The target is a CENP-V/GFA domain-containing protein from Actinoplanes cyaneus: MSEKFTGRCECGAVTYEFSKAPDFVANCYCKDCQRSSGAVMGTYFSVAADDFKLLSGNPRSYPYIAASGNTLERNFCPDCGARVFTDKLSGFPGQVFVMLGSLDNPEAVKPPIMEIFTKFRISWTKALDVPQYPGRPDGKELSPAEREKVGAGEGCG

The starting design is a 90-residue minibinder: GDDDDDDDDDEKVKEIIKILKEMIEILRELIERLRDGDDDKKKFKKLRKEYEKLLKKYKKLAKDVDESKYEPYYYMLAYFYIAYEYYKNN

Predicted complex (target, then binder):
Amino acid sequence: MSEKFTGRCECGAVTYEFSKAPDFVANCYCKDCQRSSGAVMGTYFSVAADDFKLLSGNPRSYPYIAASGNTLERNFCPDCGARVFTDKLSGFPGQVFVMLGSLDNPEAVKPPIMEIFTKFRISWTKALDVPQYPGRPDGKELSPAEREKVGAGEGCG
Amino acid sequence: GDDDDDDDDDEKVKEIIKILKEMIEILRELIERLRDGDDDKKKFKKLRKEYEKLLKKYKKLAKDVDESKYEPYYYMLAYFYIAYEYYKNN
């Protein structure tokens, strides 16, 4: 029986689990992540939707349409307001983004391996020593390239 | 001119998405093995070889297809490839 990863909102009403270690963790500095988290960036990872299990609570969903046309739903606890996960990702089919800070043990996952939308990094924050992408990473020969609409609110979603 | 080729683009898009999904699953398996410290070099070589075959097939099929028709899978592939490269080298 494999070890489970568990997490919750601040008050504990919303809880979840998944079994497989995240494929990667990322920091996203896009404007949407800054606003939706109320922080200098969002730190998140993806989990296969069929591995993510809501154990308790009834999170409220905030549907959002990114400037790219991609759709997503941000899920938060209606009692305490904490964001926990984002699902129904048209830009990341079959995956759920989990807010790293909602993990019961965030030290159990590997650190961020990339930072994206770094063009919006707030000037007094410092980059991690990992690959940096001014916008969304694209697969053109697997090198960083900018394919975003600047100022359109486009995010990682 | 090109009045008989529009239906082929739809079938090409379906095949492109299938290939991208297969490549993503190979990358996820490679990432999992790297995180677990698996040093089975024969299995790694087999998976990388299969990935490269699919990459060639994808590039050939996608050459004349509007990227917007499969874009989410293209960007997903990029994220997983970056993660794979990172864990391979770290």

The structures and binding effects described here are model predictions, and experiments might show something different.

The site combines strand residues of the target, including D23, F24 and M114, with loops around F92, I113 and P137. The binder lays its third helix across this surface, while its first helix brings R28 and R35 up to the target's A21 to D23 stretch. Each trial mutates the best design so far, called the reference. Mutations are always in the binder, and the partners they touch belong to the target.

Trial 1 makes E67D/Y79D in the third helix. E67 forms a salt bridge with the target's R147, and Y79 lies against F24, F92, M114, I116 and P137. Versus the reference, this variant is probably a much weaker binder. No reliable pose emerges, so its contacts cannot be read. Burying a carboxylate among nonpolar side chains is a likely cause, although the shortened acid at 67 may contribute.

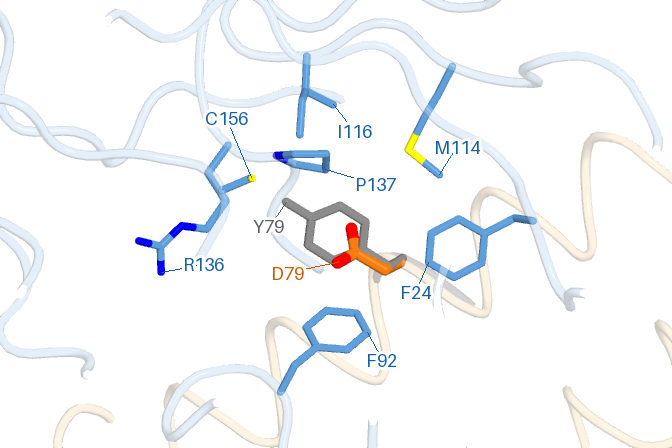
Y79D laid onto the earlier design's pose near F24, F92, M114, I116 and P137, with the old side chain gray, the new one orange and target residues blue. Each close-up shows one of several predicted models, with close polar atoms joined by dashes; the text follows the consensus of the predictions, so the two can differ.

Trial 2 changes two neighboring aromatics, F80Y/Y81W. F80 rests on the target's D23 and F24, and Y81 on L142. The pair is predicted to leave binding essentially unaltered. Y80 keeps both partners, whereas W81 finds no lasting contact, and the binder's R35 loses its hydrogen bond to the A21 backbone. Position 80 seems to accept an added hydroxyl, and the L142 contact looks dispensable. The reference stays.

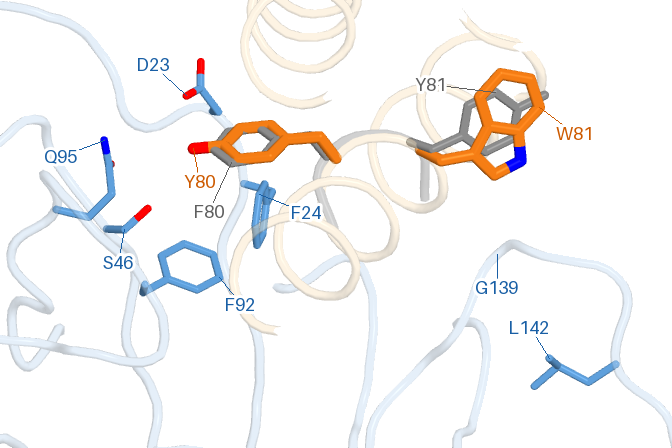
F80Y/Y81W, with target residues including D23, F24, F92 and L142.

Trial 3 makes E22Q in the first helix, where E22 has no regular contact with the target. Once it is made, the binder is expected to grip about as tightly as the reference does. Q22 also stays clear of the target, so the lost charge presumably matters little, and the mutation is not kept.

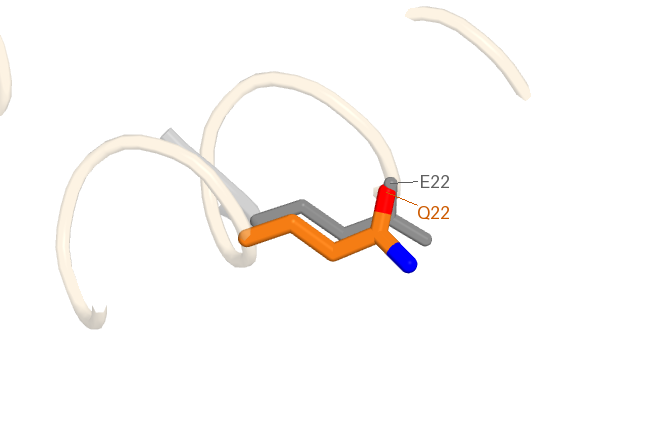
E22Q, with no target residue near enough to draw.

Trial 4 replaces two tyrosines, Y81L/Y87V. Y81 touches the target's L142, and Y87 covers I113. This binder is a weaker predicted hit than the reference. Neither smaller side chain holds a contact. In the first helix, R35 lets go of A21 and I31 of D23, though R28 gains a hydrogen bond to Q95. Since trial 2 gives up L142 without evident cost, suspicion falls on uncovering I113, but Y87V is not tested alone.

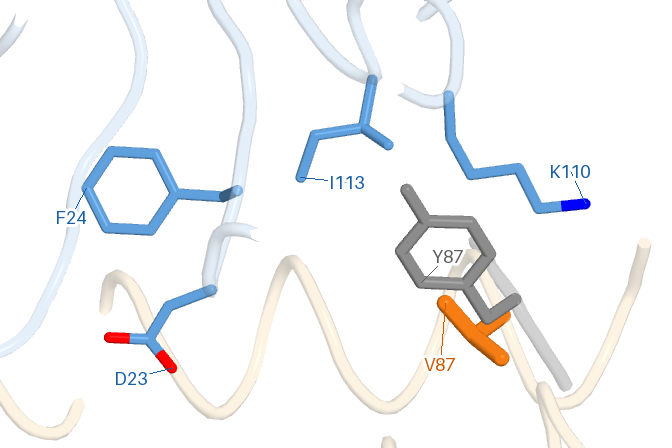
Y87V, with the target's D23, F24, K110 and I113.

Trial 5 makes Y79V, at the tyrosine that spans the target's F24, F92, M114, I116 and P137. The model says this strengthens the interface. Of those partners, V79 keeps just F24 and F92. Elsewhere, the binder's E67 now pairs with K140 and its E71 with R136, though E71 also comes near the like-charged D138. A compact hydrophobic group may let the helix settle more comfortably than a bulky ring does, so touching more residues need not mean fitting better. The Y79V design becomes the reference.

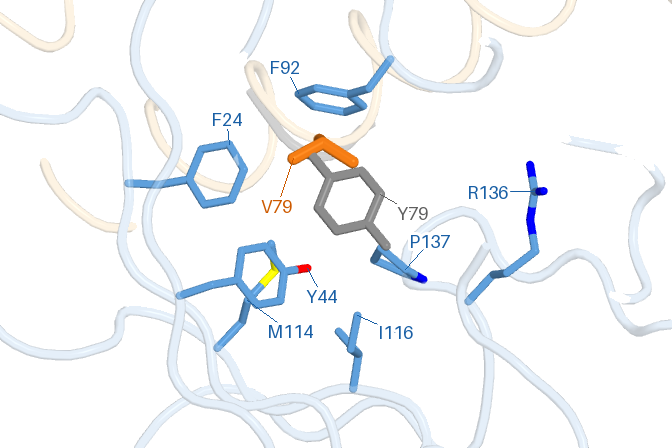
Y79V, with target residues including F24, F92, M114, I116 and P137.

Trial 6 reverses two charges, E32K/R48E. In the reference, E32 of the first helix forms a salt bridge with the target's K20, while R48 of the second has no stable partner. The pair appears inconsequential for predicted binding. Neither new residue engages the target. The K20 bridge and the one from E67 to K140 disappear, while the binder's Y51 and E52 pick up K149. These peripheral polar contacts may simply trade off, and neither mutation is retained.

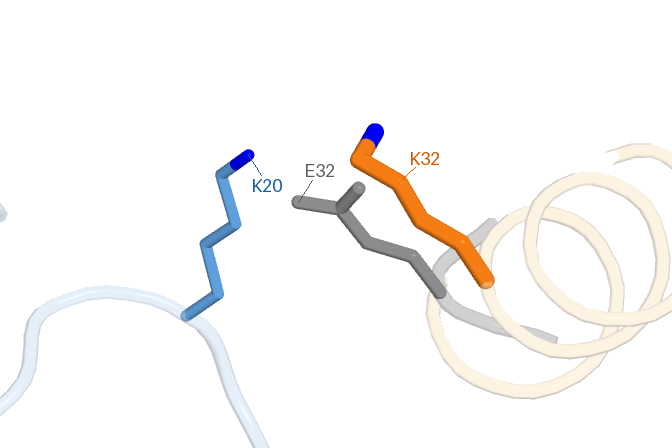
E32K, with the target's K20.

Trial 7 makes R35K/Y73D. R35 hydrogen-bonds to the target backbone at A21 and P22 and leans on A21 and K110, while Y73, in the third helix, packs against P93. This variant is probably far weaker at binding than the reference. K35 retains P22 and K110 but loses A21. D73 only grazes P93, and the binder's P72 and M76 come off that proline too. Stripping the nonpolar cover from P93 is a plausible explanation, though lysine's more limited hydrogen bonding could share the blame.

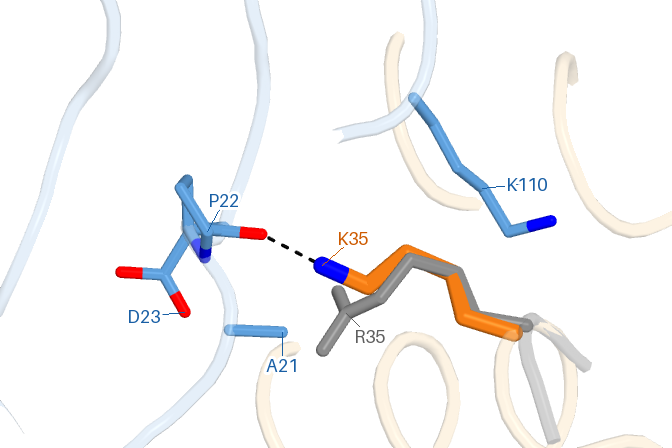
R35K, with the target's A21, P22, D23 and K110.

Trial 8 makes E32Y/M76L. E32 pairs with the target's K20, and M76, in the third helix, lies across F92 and P93. What these mutations produce, by prediction, is much weaker binding. Y32 has no lasting partner, L76 scarcely reaches F92, and the binder's V79 and F80 both lose F92 as well. The K20 bridge was lost harmlessly in trial 6, which points toward M76L without isolating it. Branched leucine may be unable to follow the loop as the longer, more flexible methionine does.

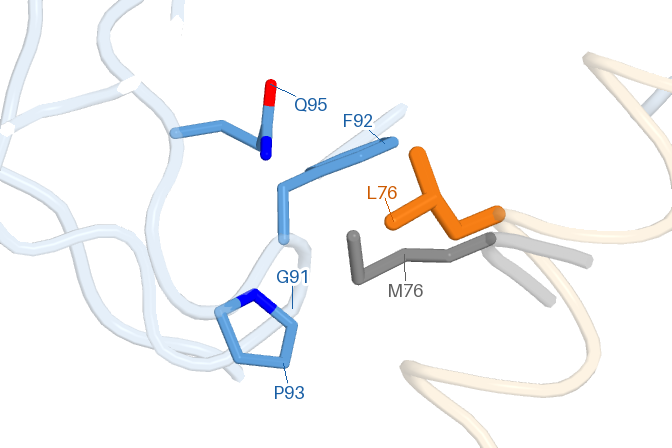
M76L, with the target's G91, F92, P93 and Q95.

Trial 9 introduces two amides, Y75Q/M76N. Y75 rests against the target's F92, R136, P137 and D138, and M76 against F92 and P93. With these in place, the binder is expected to hold on far more loosely than the reference. Q75 hydrogen-bonds to the target's N70 and R136 but leaves F92, P137 and D138, while N76 keeps only F92. The binder's E71 also loses its bridge to R136. The new hydrogen bonds apparently cannot repay the lost packing, though the two mutations cannot be weighed separately.

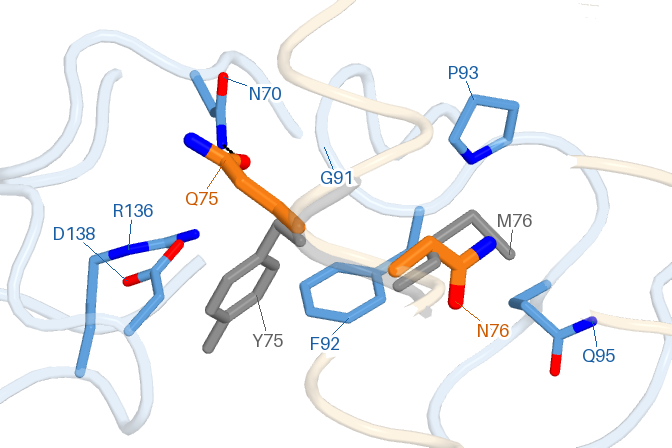
Y75Q/M76N, with target residues including N70, F92, P93, R136 and D138.

Trial 10 makes A83R, farther along the third helix, where the alanine just brushes the target's D23, F24 and I113. The resulting binder is a much weaker predicted hit than the reference, and no dependable pose is found. Although the acidic D23 is nearby, there is probably no room for a long, charged side chain where the helix passes so close to F24 and I113.

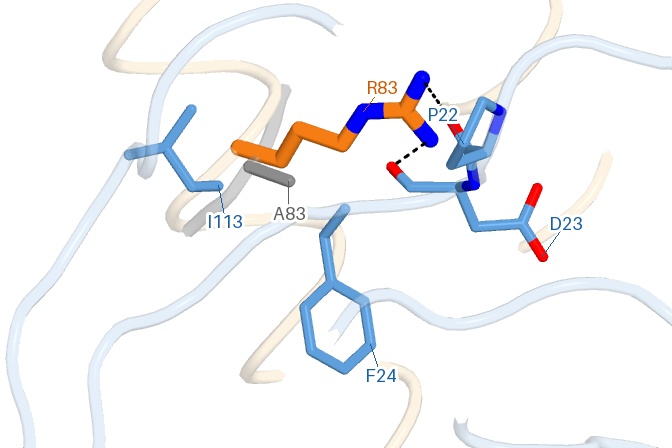
A83R, with the target's P22, D23, F24 and I113.

Trial 11 makes V79F/I82V. V79 touches the target's F24 and F92, and I82 sits on Y133 and P137. According to the model, the pair weakens the interface. F79 reaches M114, I116 and P137 as well, much as the original tyrosine did, and V82 adds M114 to its partners, while the binder's Y75 loses D138. The result fits the idea that a ring is too bulky at 79, but trimming residue 82 may also carry a cost.

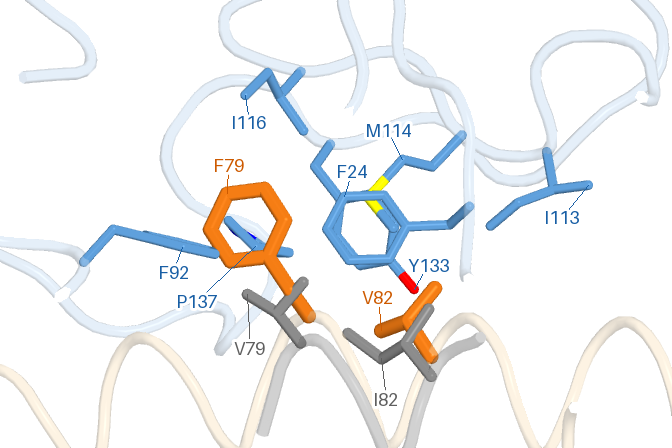
V79F/I82V, with target residues including F24, F92, M114, Y133 and P137.

Trial 12 makes Y75D/I82V. Y75 covers the target's F92 and its R136 to D138 stretch, and I82 meets Y133 and P137. The combination appears highly detrimental to predicted binding. The pose shifts, and D75 is left with a salt bridge to R136, while the binder's E67 and E71 lose theirs. V82 again touches M114, Y133 and P137. As in trial 9, a polar link to R136 seems a poor substitute for the ring's broad surface, although neither trial changes 75 alone.

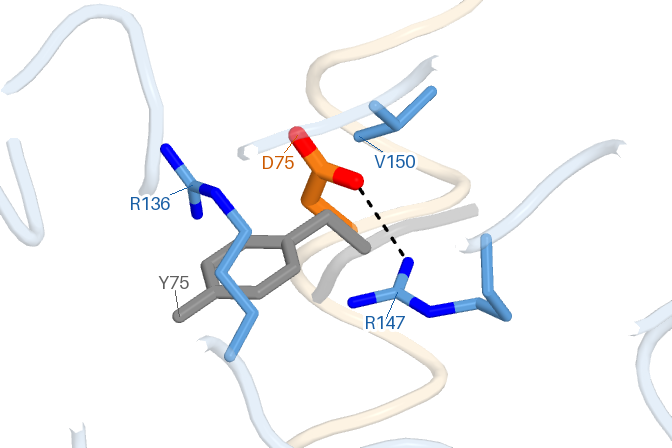
Y75D, with the old binder laid onto the new pose beside the target's R136, R147 and V150.

Trial 13 makes L77V/A78I in the middle of the third helix. L77 has no consistent target contact, and A78 only skims the target's D138. Versus the reference, this variant is probably the stronger binder. I78 packs against D138, V77 stays off the target, and the binder's P72 gains S90. Isoleucine plausibly fills space that alanine leaves open, though V77 could help indirectly by altering how the binder's helices pack. Both mutations join Y79V in the new reference.

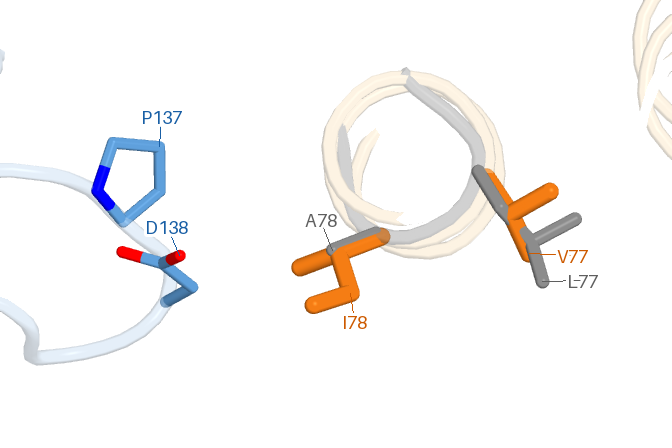
L77V/A78I, with the target's P137 and D138.

Trial 14 makes D8E near the binder's N-terminus, where D8 does not engage the target. The computed result is practically unaltered binding. E8 keeps the same charge and likewise has no partner, which probably explains the indifference. The reference is unchanged.

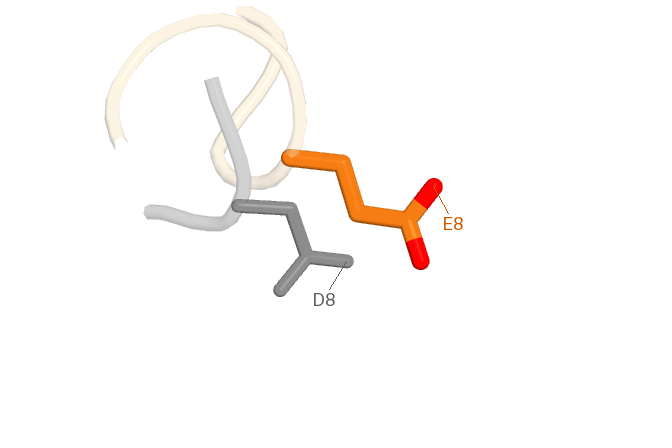
D8E, with no target residue within drawing range.

Trial 15 makes I16T in the first helix, at an isoleucine with no steady hold on the target. Once it is made, the binder should, by prediction, grip about as tightly as the reference. T16 makes no contact either, so the added polarity seems not to reach the interface. It is not carried forward.

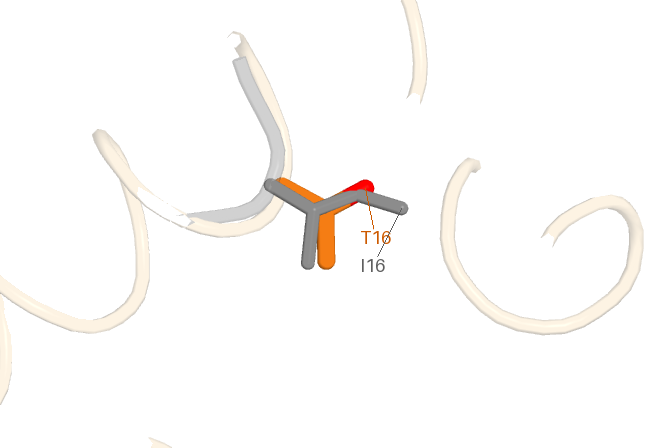
I16T, with no target residue close enough to show.

Trial 16 makes F80L. In the reference, F80 nestles among the target's D23, F24, F92 and Q95. The leucine variant is a weaker predicted hit. L80 keeps only D23, and the binder's M76 slips from P93 toward Q95. With tyrosine tolerated in trial 2, this suggests that position 80 needs an aromatic ring to reach the target's phenylalanines, and that hydrophobicity alone is insufficient.

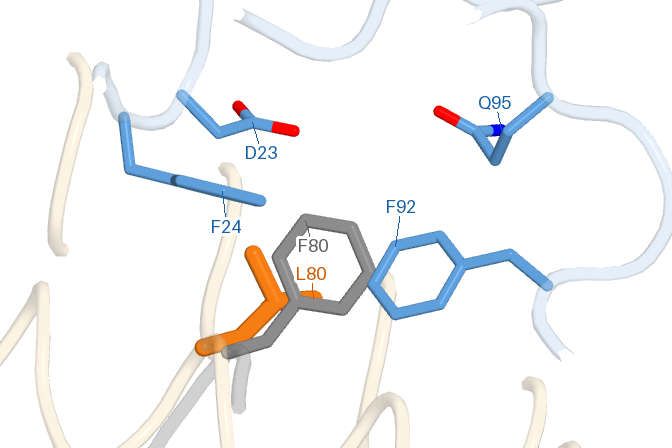
F80L, with the target's D23, F24, F92 and Q95.

Trial 17 makes P72A near the start of the third helix, where P72 meets the target's S90, G91 and P93. The model says the interface keeps about the same strength. A72 gives up S90 but still touches G91 and P93, so a small nonpolar group seems enough here. The reference keeps its proline.

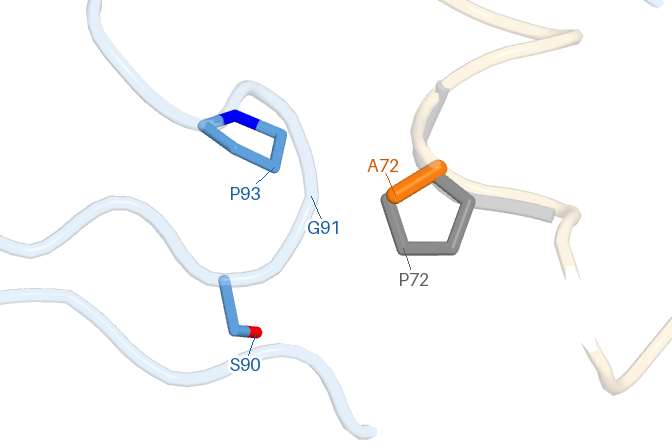
P72A, with the target's S90, G91 and P93.

The best design overall is the one from trial 13, carrying L77V/A78I/Y79V. It has a confidently modelled interface and is predicted to bind far better than the starting design.

Its sequence is: GDDDDDDDDDEKVKEIIKILKEMIEILRELIERLRDGDDDKKKFKKLRKEYEKLLKKYKKLAKDVDESKYEPYYYMVIVFYIAYEYYKNN

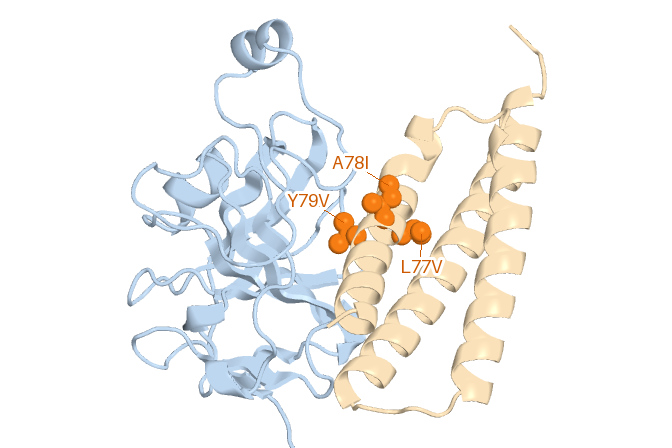
The whole final complex, with the target pale blue, the binder pale orange and the side chains that differ from the start as orange spheres.

The predictions favor a closely fitted, largely nonpolar face on the binder's third helix. The clearest preferences come from single mutations: compact valine at 79 against the target's F24 and F92, an aromatic ring beside it at 80, and alanine over arginine at 83. Paired mutations suggest keeping Y73 and M76 on the target's F92 and P93 loop, Y75 along R136 to D138, and Y87 on I113, and they favor isoleucine at 78 against D138, together with V77. The binder's I82 and Y86 extend this face, and its R28 and R35 hold the target's A21 to D23 edge, though their individual worth is unresolved.

Binder positions 8, 16 and 22 tolerate the changes tried, 72 accepts alanine, and some peripheral salt bridges look interchangeable. The predictions argue against putting charge into the nonpolar center, crowding positions 79 and 83, or trading broad packing on the target's loops for a hydrogen bond or salt bridge.